Single replacements in a minibinder against Mogibacterium ThiS

Target, the sulfur carrier protein ThiS from Mogibacterium: MTAANKRIEGNRQIIKSIMKGGENLIKVNGKEIEYTSGMTVQDLVISLSYSTSCIAVERLGEIIPKKNYADTLINDGDKIEIVCLMGGG

Starting minibinder, 91 residues: PPRPPDFERDFHELRPPPEPGQSRPYTYRRRQEIAVYIIQEYLEDNGLDVPLTVEEVFEPQPNPGPEEPLVLTPRARELLREAAELAAAQQ

This is the structural model for those sequences.
Amino acid sequence: MTAANKRIEGNRQIIKSIMKGGENLIKVNGKEIEYTSGMTVQDLVISLSYSTSCIAVERLGEIIPKKNYADTLINDGDKIEIVCLMGGG
Amino acid sequence: PPRPPDFERDFHELRPPPEPGQSRPYTYRRRQEIAVYIIQEYLEDNGLDVPLTVEEVFEPQPNPGPEEPLVLTPRARELLREAAELAAAQQ
Repeated sequence: MTAANKRIEGNRQIIKSIMKGGENLIKVNGKEIEYTSGMTVQDLVISLSYSTSCIAVERLGEIIPKKNYADTLINDGDKIEIVCLMGGG
Repeated sequence: PPRPPDFERDFHELRPPPEPGQSRPYTYRRRQEIAVYIIQEYLEDNGLDVPLTVEEVFEPQPNPGPEEPLVLTPRARELLREAAELAAAQQ
């Protein structure tokens, strides 16, 4: 499937709308995503439209407890894995 | 609220994406650890405070490869069934 090409185009437009600054990039599930300085893990999960139910967020090999999502800041260059149990739908 | 997860089917999908180079693949043990975390949060969210180890949740598999499916123990299946019934009763 070529849906990845459409996401690459959308990512470039997001970078333009942020205007400037240094490199505010992280990897989520292997894809580069721009983030806003001060963004938390909770902000990231919501922005990617994940429910906070039945997911796990892993950063650098450590699972971040759900209670800490709002207090955990995204760092430049973070490599984040979001694992979601999605019912067959 | 969404329907409860289909844990047996969804655990087969709890493997790394098949796309090369996008995500670090999980070992079999790490997949088990992540699944136990998700299961424990699901049980707690539905009123079952039962601490579980990997060995209590998953059947032992000798020398599994990273793609080997996770297999729930009968106890874990029962606990998940109970949690799903409690979740349904909250509606």

The site on the target comprised strand residues I55, A56, E58 and E81 to G88, the terminal G89, and nearby loop and helix residues, including N29, Y50, C54, I63, P65 and K66. All structures and binding outcomes described here were computed, not measured. Each replacement was made in the binder and compared with the parent sequence, the best design up to that point. Contacts named for a binder residue were with target residues.

(1) D45T replaced an acidic residue in the binder's first helix. Its contacts were unknown, because the starting design could not be placed reliably on the target. The predicted verdict was an equivalent binder, and the parent sequence was kept. The variant's placement was also uncertain, so the result said little about the charge at this position.

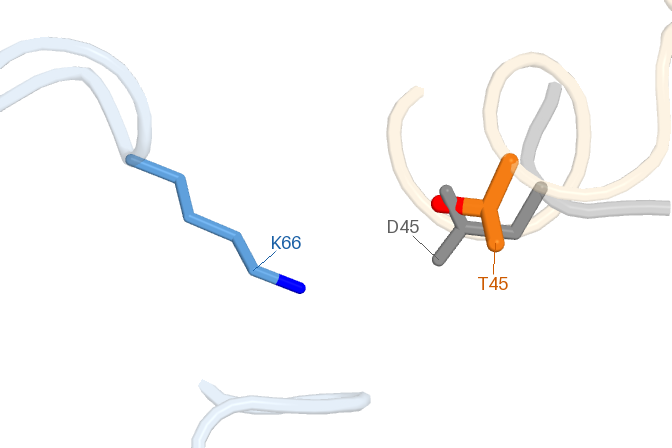
D45T near target K66, with the old side chain in gray, the new one in orange and target residues in blue. The close-ups each come from a single predicted structure, whose polar contacts are dashed; the discussion ignores those that don't recur across predictions.

(2) Y37L exchanged an aromatic residue of the same helix, also without assignable contacts, for a smaller aliphatic one. The variant was expected to bind less tightly than the parent sequence and was dropped. No dependable binding mode emerged to explain the loss.

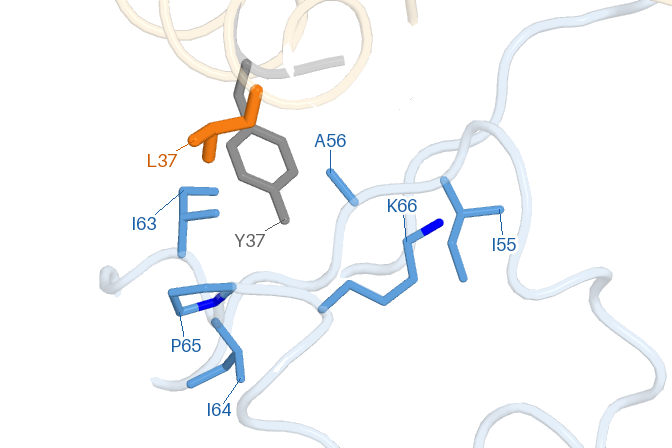
Y37L with target I55, A56 and I63 to K66.

(3) R30N put a short, neutral amide in place of a first-helix arginine whose partners were undefined. Against the parent sequence, it likely lost on binding. Its position on the target remained unresolved, although the loss of charge or reach was a possible cause.

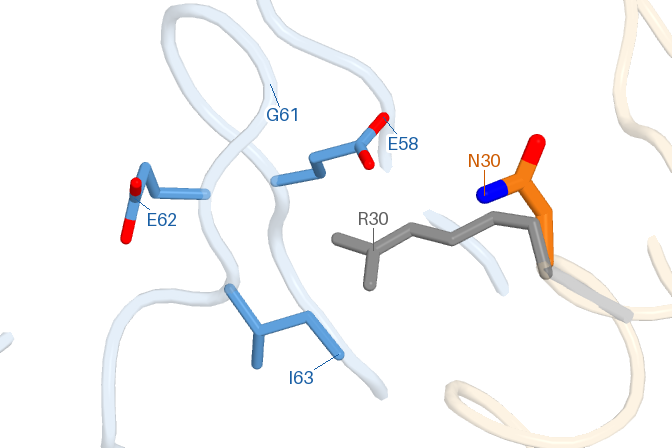
R30N with target E58, G61, E62 and I63.

(4) R9K swapped basic side chains in a binder loop, where no contacts had been established. Following this replacement, predicted binding was essentially unaltered, and the parent sequence stayed. K9 formed no lasting contact with the target, consistent with a position indifferent to which basic group it carried.

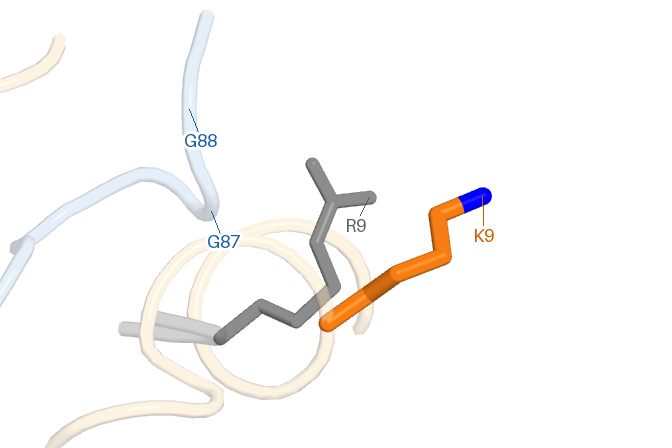
R9K with target G87 and G88.

(5) R30Q replaced the same helical arginine, still without known partners, with a longer amide than asparagine. It was predicted to be detrimental to binding and was discarded. The complex again lacked a trustworthy geometry, but the extra length evidently did not substitute for arginine.

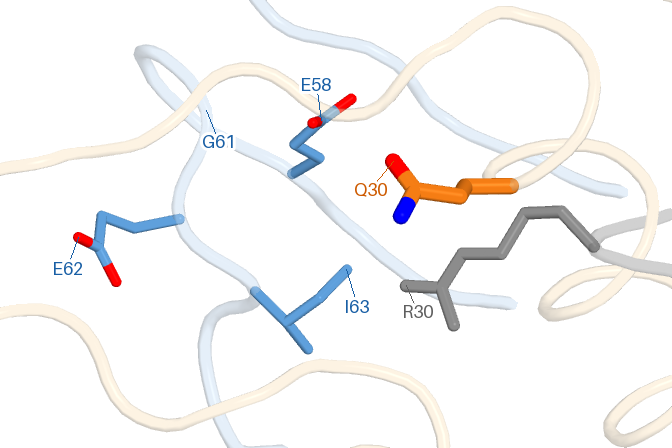
R30Q with target E58, G61, E62 and I63.

(6) R30A cut that side chain back to a methyl group. The computed verdict was an impaired binder, again with no reliable placement. Alanine favors helices, so the shared result for asparagine, glutamine and alanine pointed to arginine's long, charged side chain more than to helix stability.

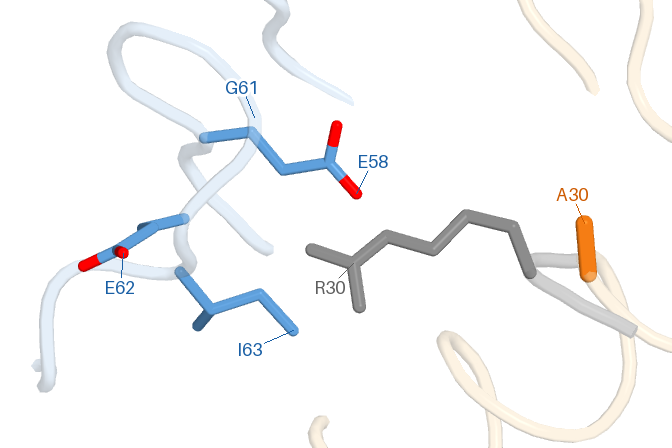
R30A with target E58, G61, E62 and I63.

(7) Y26N removed an aromatic ring, with no assignable contacts, from the loop preceding the first helix. The variant was expected to bind more weakly than the parent sequence and was not retained. The model was too uncertain to supply a reason.

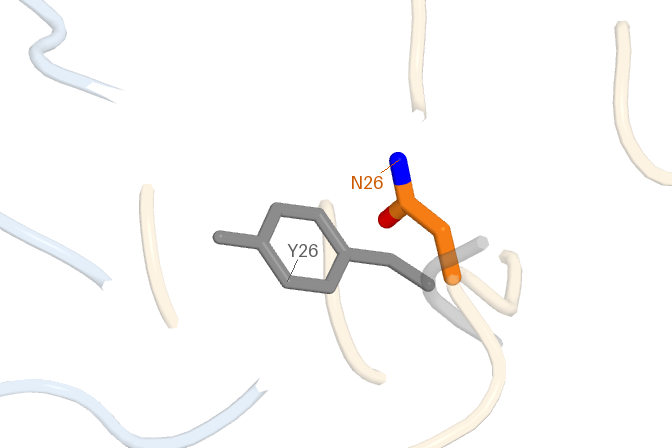
Y26N, with the old binder overlaid on the new pose and no target residue near enough to draw.

(8) D6S neutralized a loop residue near the binder's N terminus, whose partners were likewise unknown. It likely tied with the parent sequence on binding, and the parent was kept. S6 did not engage the target consistently, which suggested that the position contributed little.

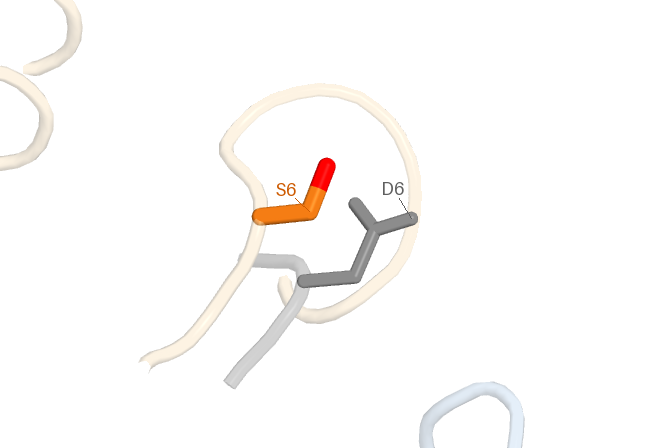
D6S, with the old binder superposed on the new pose and no target residue within drawing range.

(9) Y37E put an acid in place of the helical tyrosine, whose contacts remained undefined. Predicted binding was reduced, and the variant was set aside without a credible binding mode. Since neither leucine nor glutamate could stand in, tyrosine's broad ring may have mattered.

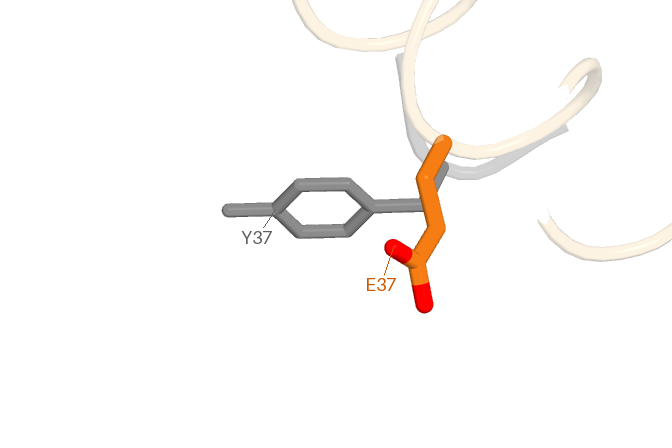
Y37E, with the old binder laid onto the new pose and no target residue close enough to show.

(10) E13Y replaced a glutamate with no established contacts in the binder's first strand. It was predicted to benefit binding and became the parent sequence. Y13 only grazed target M86, too little to explain the gain by itself. Tyrosine's greater preference for strands and its larger nonpolar surface may have helped.

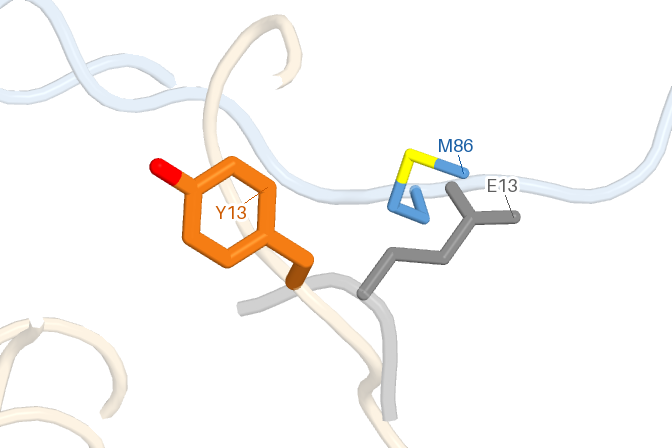
E13Y with target M86.

(11) P17V replaced a proline in the same strand that had made no persistent contact with the target. The predicted verdict was a greatly improved binder, and the replacement was carried forward. V17 packed against Y50, V83 and C84, and its backbone hydrogen-bonded to N29 and to the backbone of I82. Binder R9 and H12 gained packing on G87, and F11 left L85 and formed a backbone hydrogen bond with G88. The contacts of binder S23 with N29 and binder Y26 with V83 were lost. Proline lacks the amide hydrogen used in strand pairing, so valine probably allowed this segment to pair with the target while adding nonpolar packing.

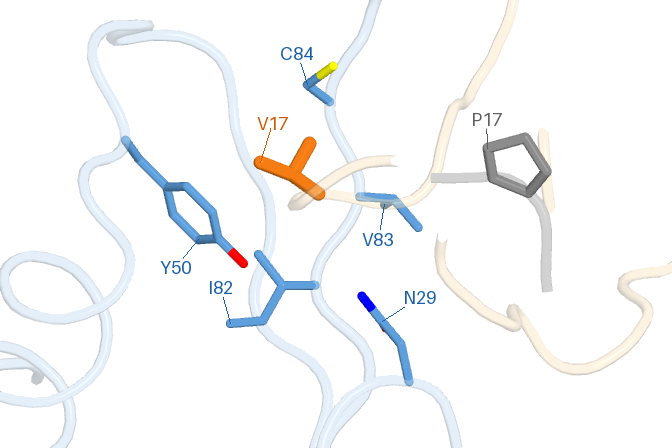
P17V with target N29, Y50, I82, V83 and C84, the old binder overlaid on the new pose.

(12) R24Q replaced a loop arginine that formed a salt bridge with E58 and met E81 through packing and a backbone hydrogen bond. The variant was expected to bind far less tightly than the parent sequence and was rejected. Q24 had no stable contact, and the binder shifted. Binder R9, F11 and H12 lost contacts with G87 or G88, while F7 and F11 settled on L85 and Y26 on V83. A positive charge at this acidic patch had probably anchored the parent's arrangement.

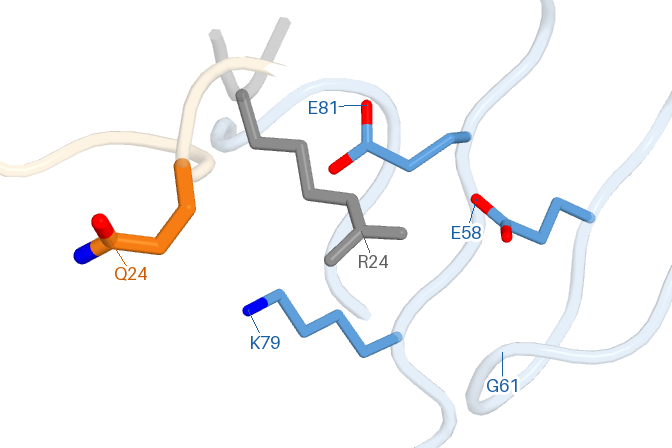
R24Q with target E58, G61, K79 and E81.

(13) Q22N shortened a loop residue whose backbone hydrogen-bonded to that of N29. It likely tied on binding, so the parent sequence stood. N22 kept the bond, and binder S23 gained one to N29. An interaction made through the main chain presumably depended little on side-chain length.

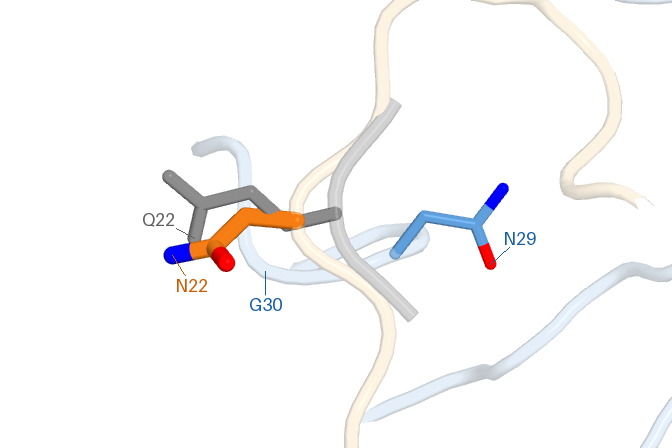
Q22N with target N29 and G30.

(14) F11K replaced a loop phenylalanine that packed on G89 and shared a backbone hydrogen bond with G88. Predicted binding was reduced, and the variant was dropped. K11 merely brushed these glycines, and binder R9 and H12 lost their packing on the target's tail. Binder Y13 took up contacts with G88 and G89, and F7 with C54, without making up the difference. A flat ring probably covered the exposed glycine backbone better than a flexible, charged chain.

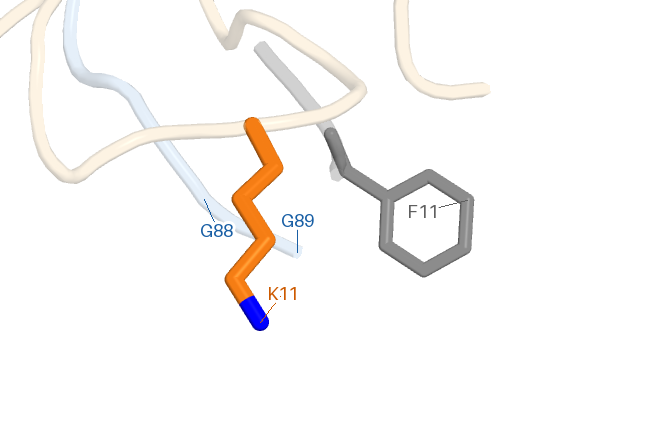
F11K with target G88 and G89, the old binder superposed on the new pose.

(15) P16L replaced a strand proline that lay in only marginal contact with N29, I82 and V83. It was predicted to be beneficial and became the parent sequence. L16 packed on V83 and L85, and the binder moved. Binder P1 reached S49 and P4 reached S51 and S53, while R9 lost its packing on G87 and G88, and F11 its hydrogen bond to G88. Leucine likely suited the nonpolar face of the target strand and allowed a more regular backbone, although the rearrangement may also have contributed.

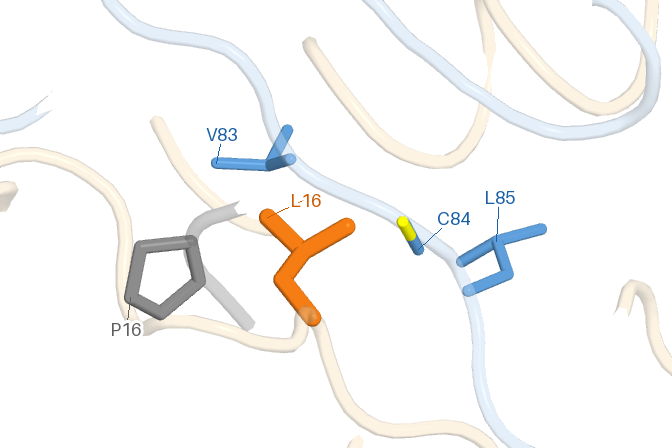
P16L with target V83, C84 and L85.

(16) Y13Q replaced the strand tyrosine, which by then packed on G88 and G89 and made a backbone hydrogen bond with G88. The computed verdict was an impaired binder, and the parent sequence was kept. Q13 retained the bond but not the packing. Binder H12 lost its contacts with G88 and G89, and P4 with S53, while P5 gained M86 and I39 gained L85. Tyrosine had now outperformed both glutamate and glutamine, which suggested that its ring helped hold this segment against the tail.

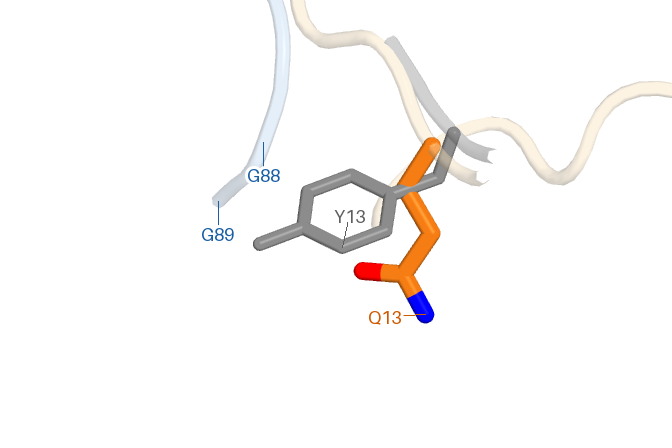
Y13Q with target G88 and G89.

The best design was E13Y/P16L/P17V, with a confidently modelled interface and far better predicted binding than the start. Its sequence was: PPRPPDFERDFHYLRLVPEPGQSRPYTYRRRQEIAVYIIQEYLEDNGLDVPLTVEEVFEPQPNPGPEEPLVLTPRARELLREAAELAAAQQ

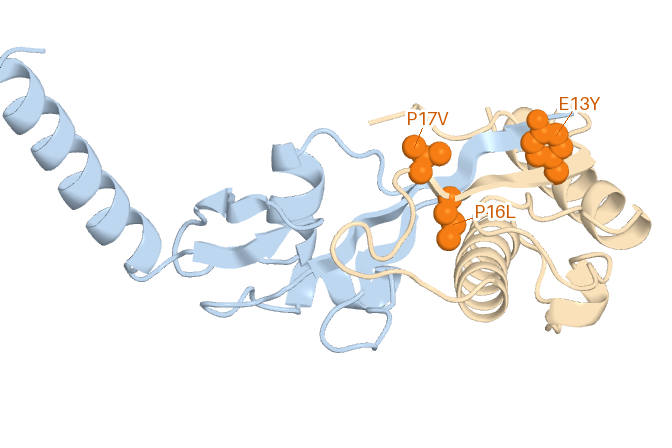
The final complex, with the target in pale blue, the binder in pale orange and the side chains that differ from the start as orange spheres.

Above all, the predictions favored a binder strand paired with the target's C-terminal segment. In the final model, backbone hydrogen bonds joined binder V17 to C84, R15 to M86, and H12 and Y13 to G88. Nonpolar side chains suited this stretch, with L14 on L85, L16 on V83 and L85, and V17 on M86. Aromatic rings at binder positions 11 and 13 covered the terminal glycines.

The binder's first helix supplied the other main surface. Y37 packed on I63 and P65, I38 on C54, I55, A56 and L85, and Y42 on C54. Binder R30 formed a salt bridge with E58 and hydrogen-bonded to the G61 backbone, while Y26 hydrogen-bonded to E58. These contacts offered a plausible, retrospective reason to keep tyrosine at 26 and 37 and arginine at 30. Binder E41 and D45 met K66, although the acid at 45 had appeared dispensable in the starting design. R24 had mattered greatly in an earlier arrangement but was not among the final contacts.

The predictions therefore favored strand pairing, nonpolar packing around V83 and L85, rings against the glycine tail and an arginine facing E58. They disfavored proline at binder positions 16 and 17, flexible polar side chains at 11 and 13, loss of the tyrosines at 26 and 37, and neutral replacements for the arginines at 24 and 30.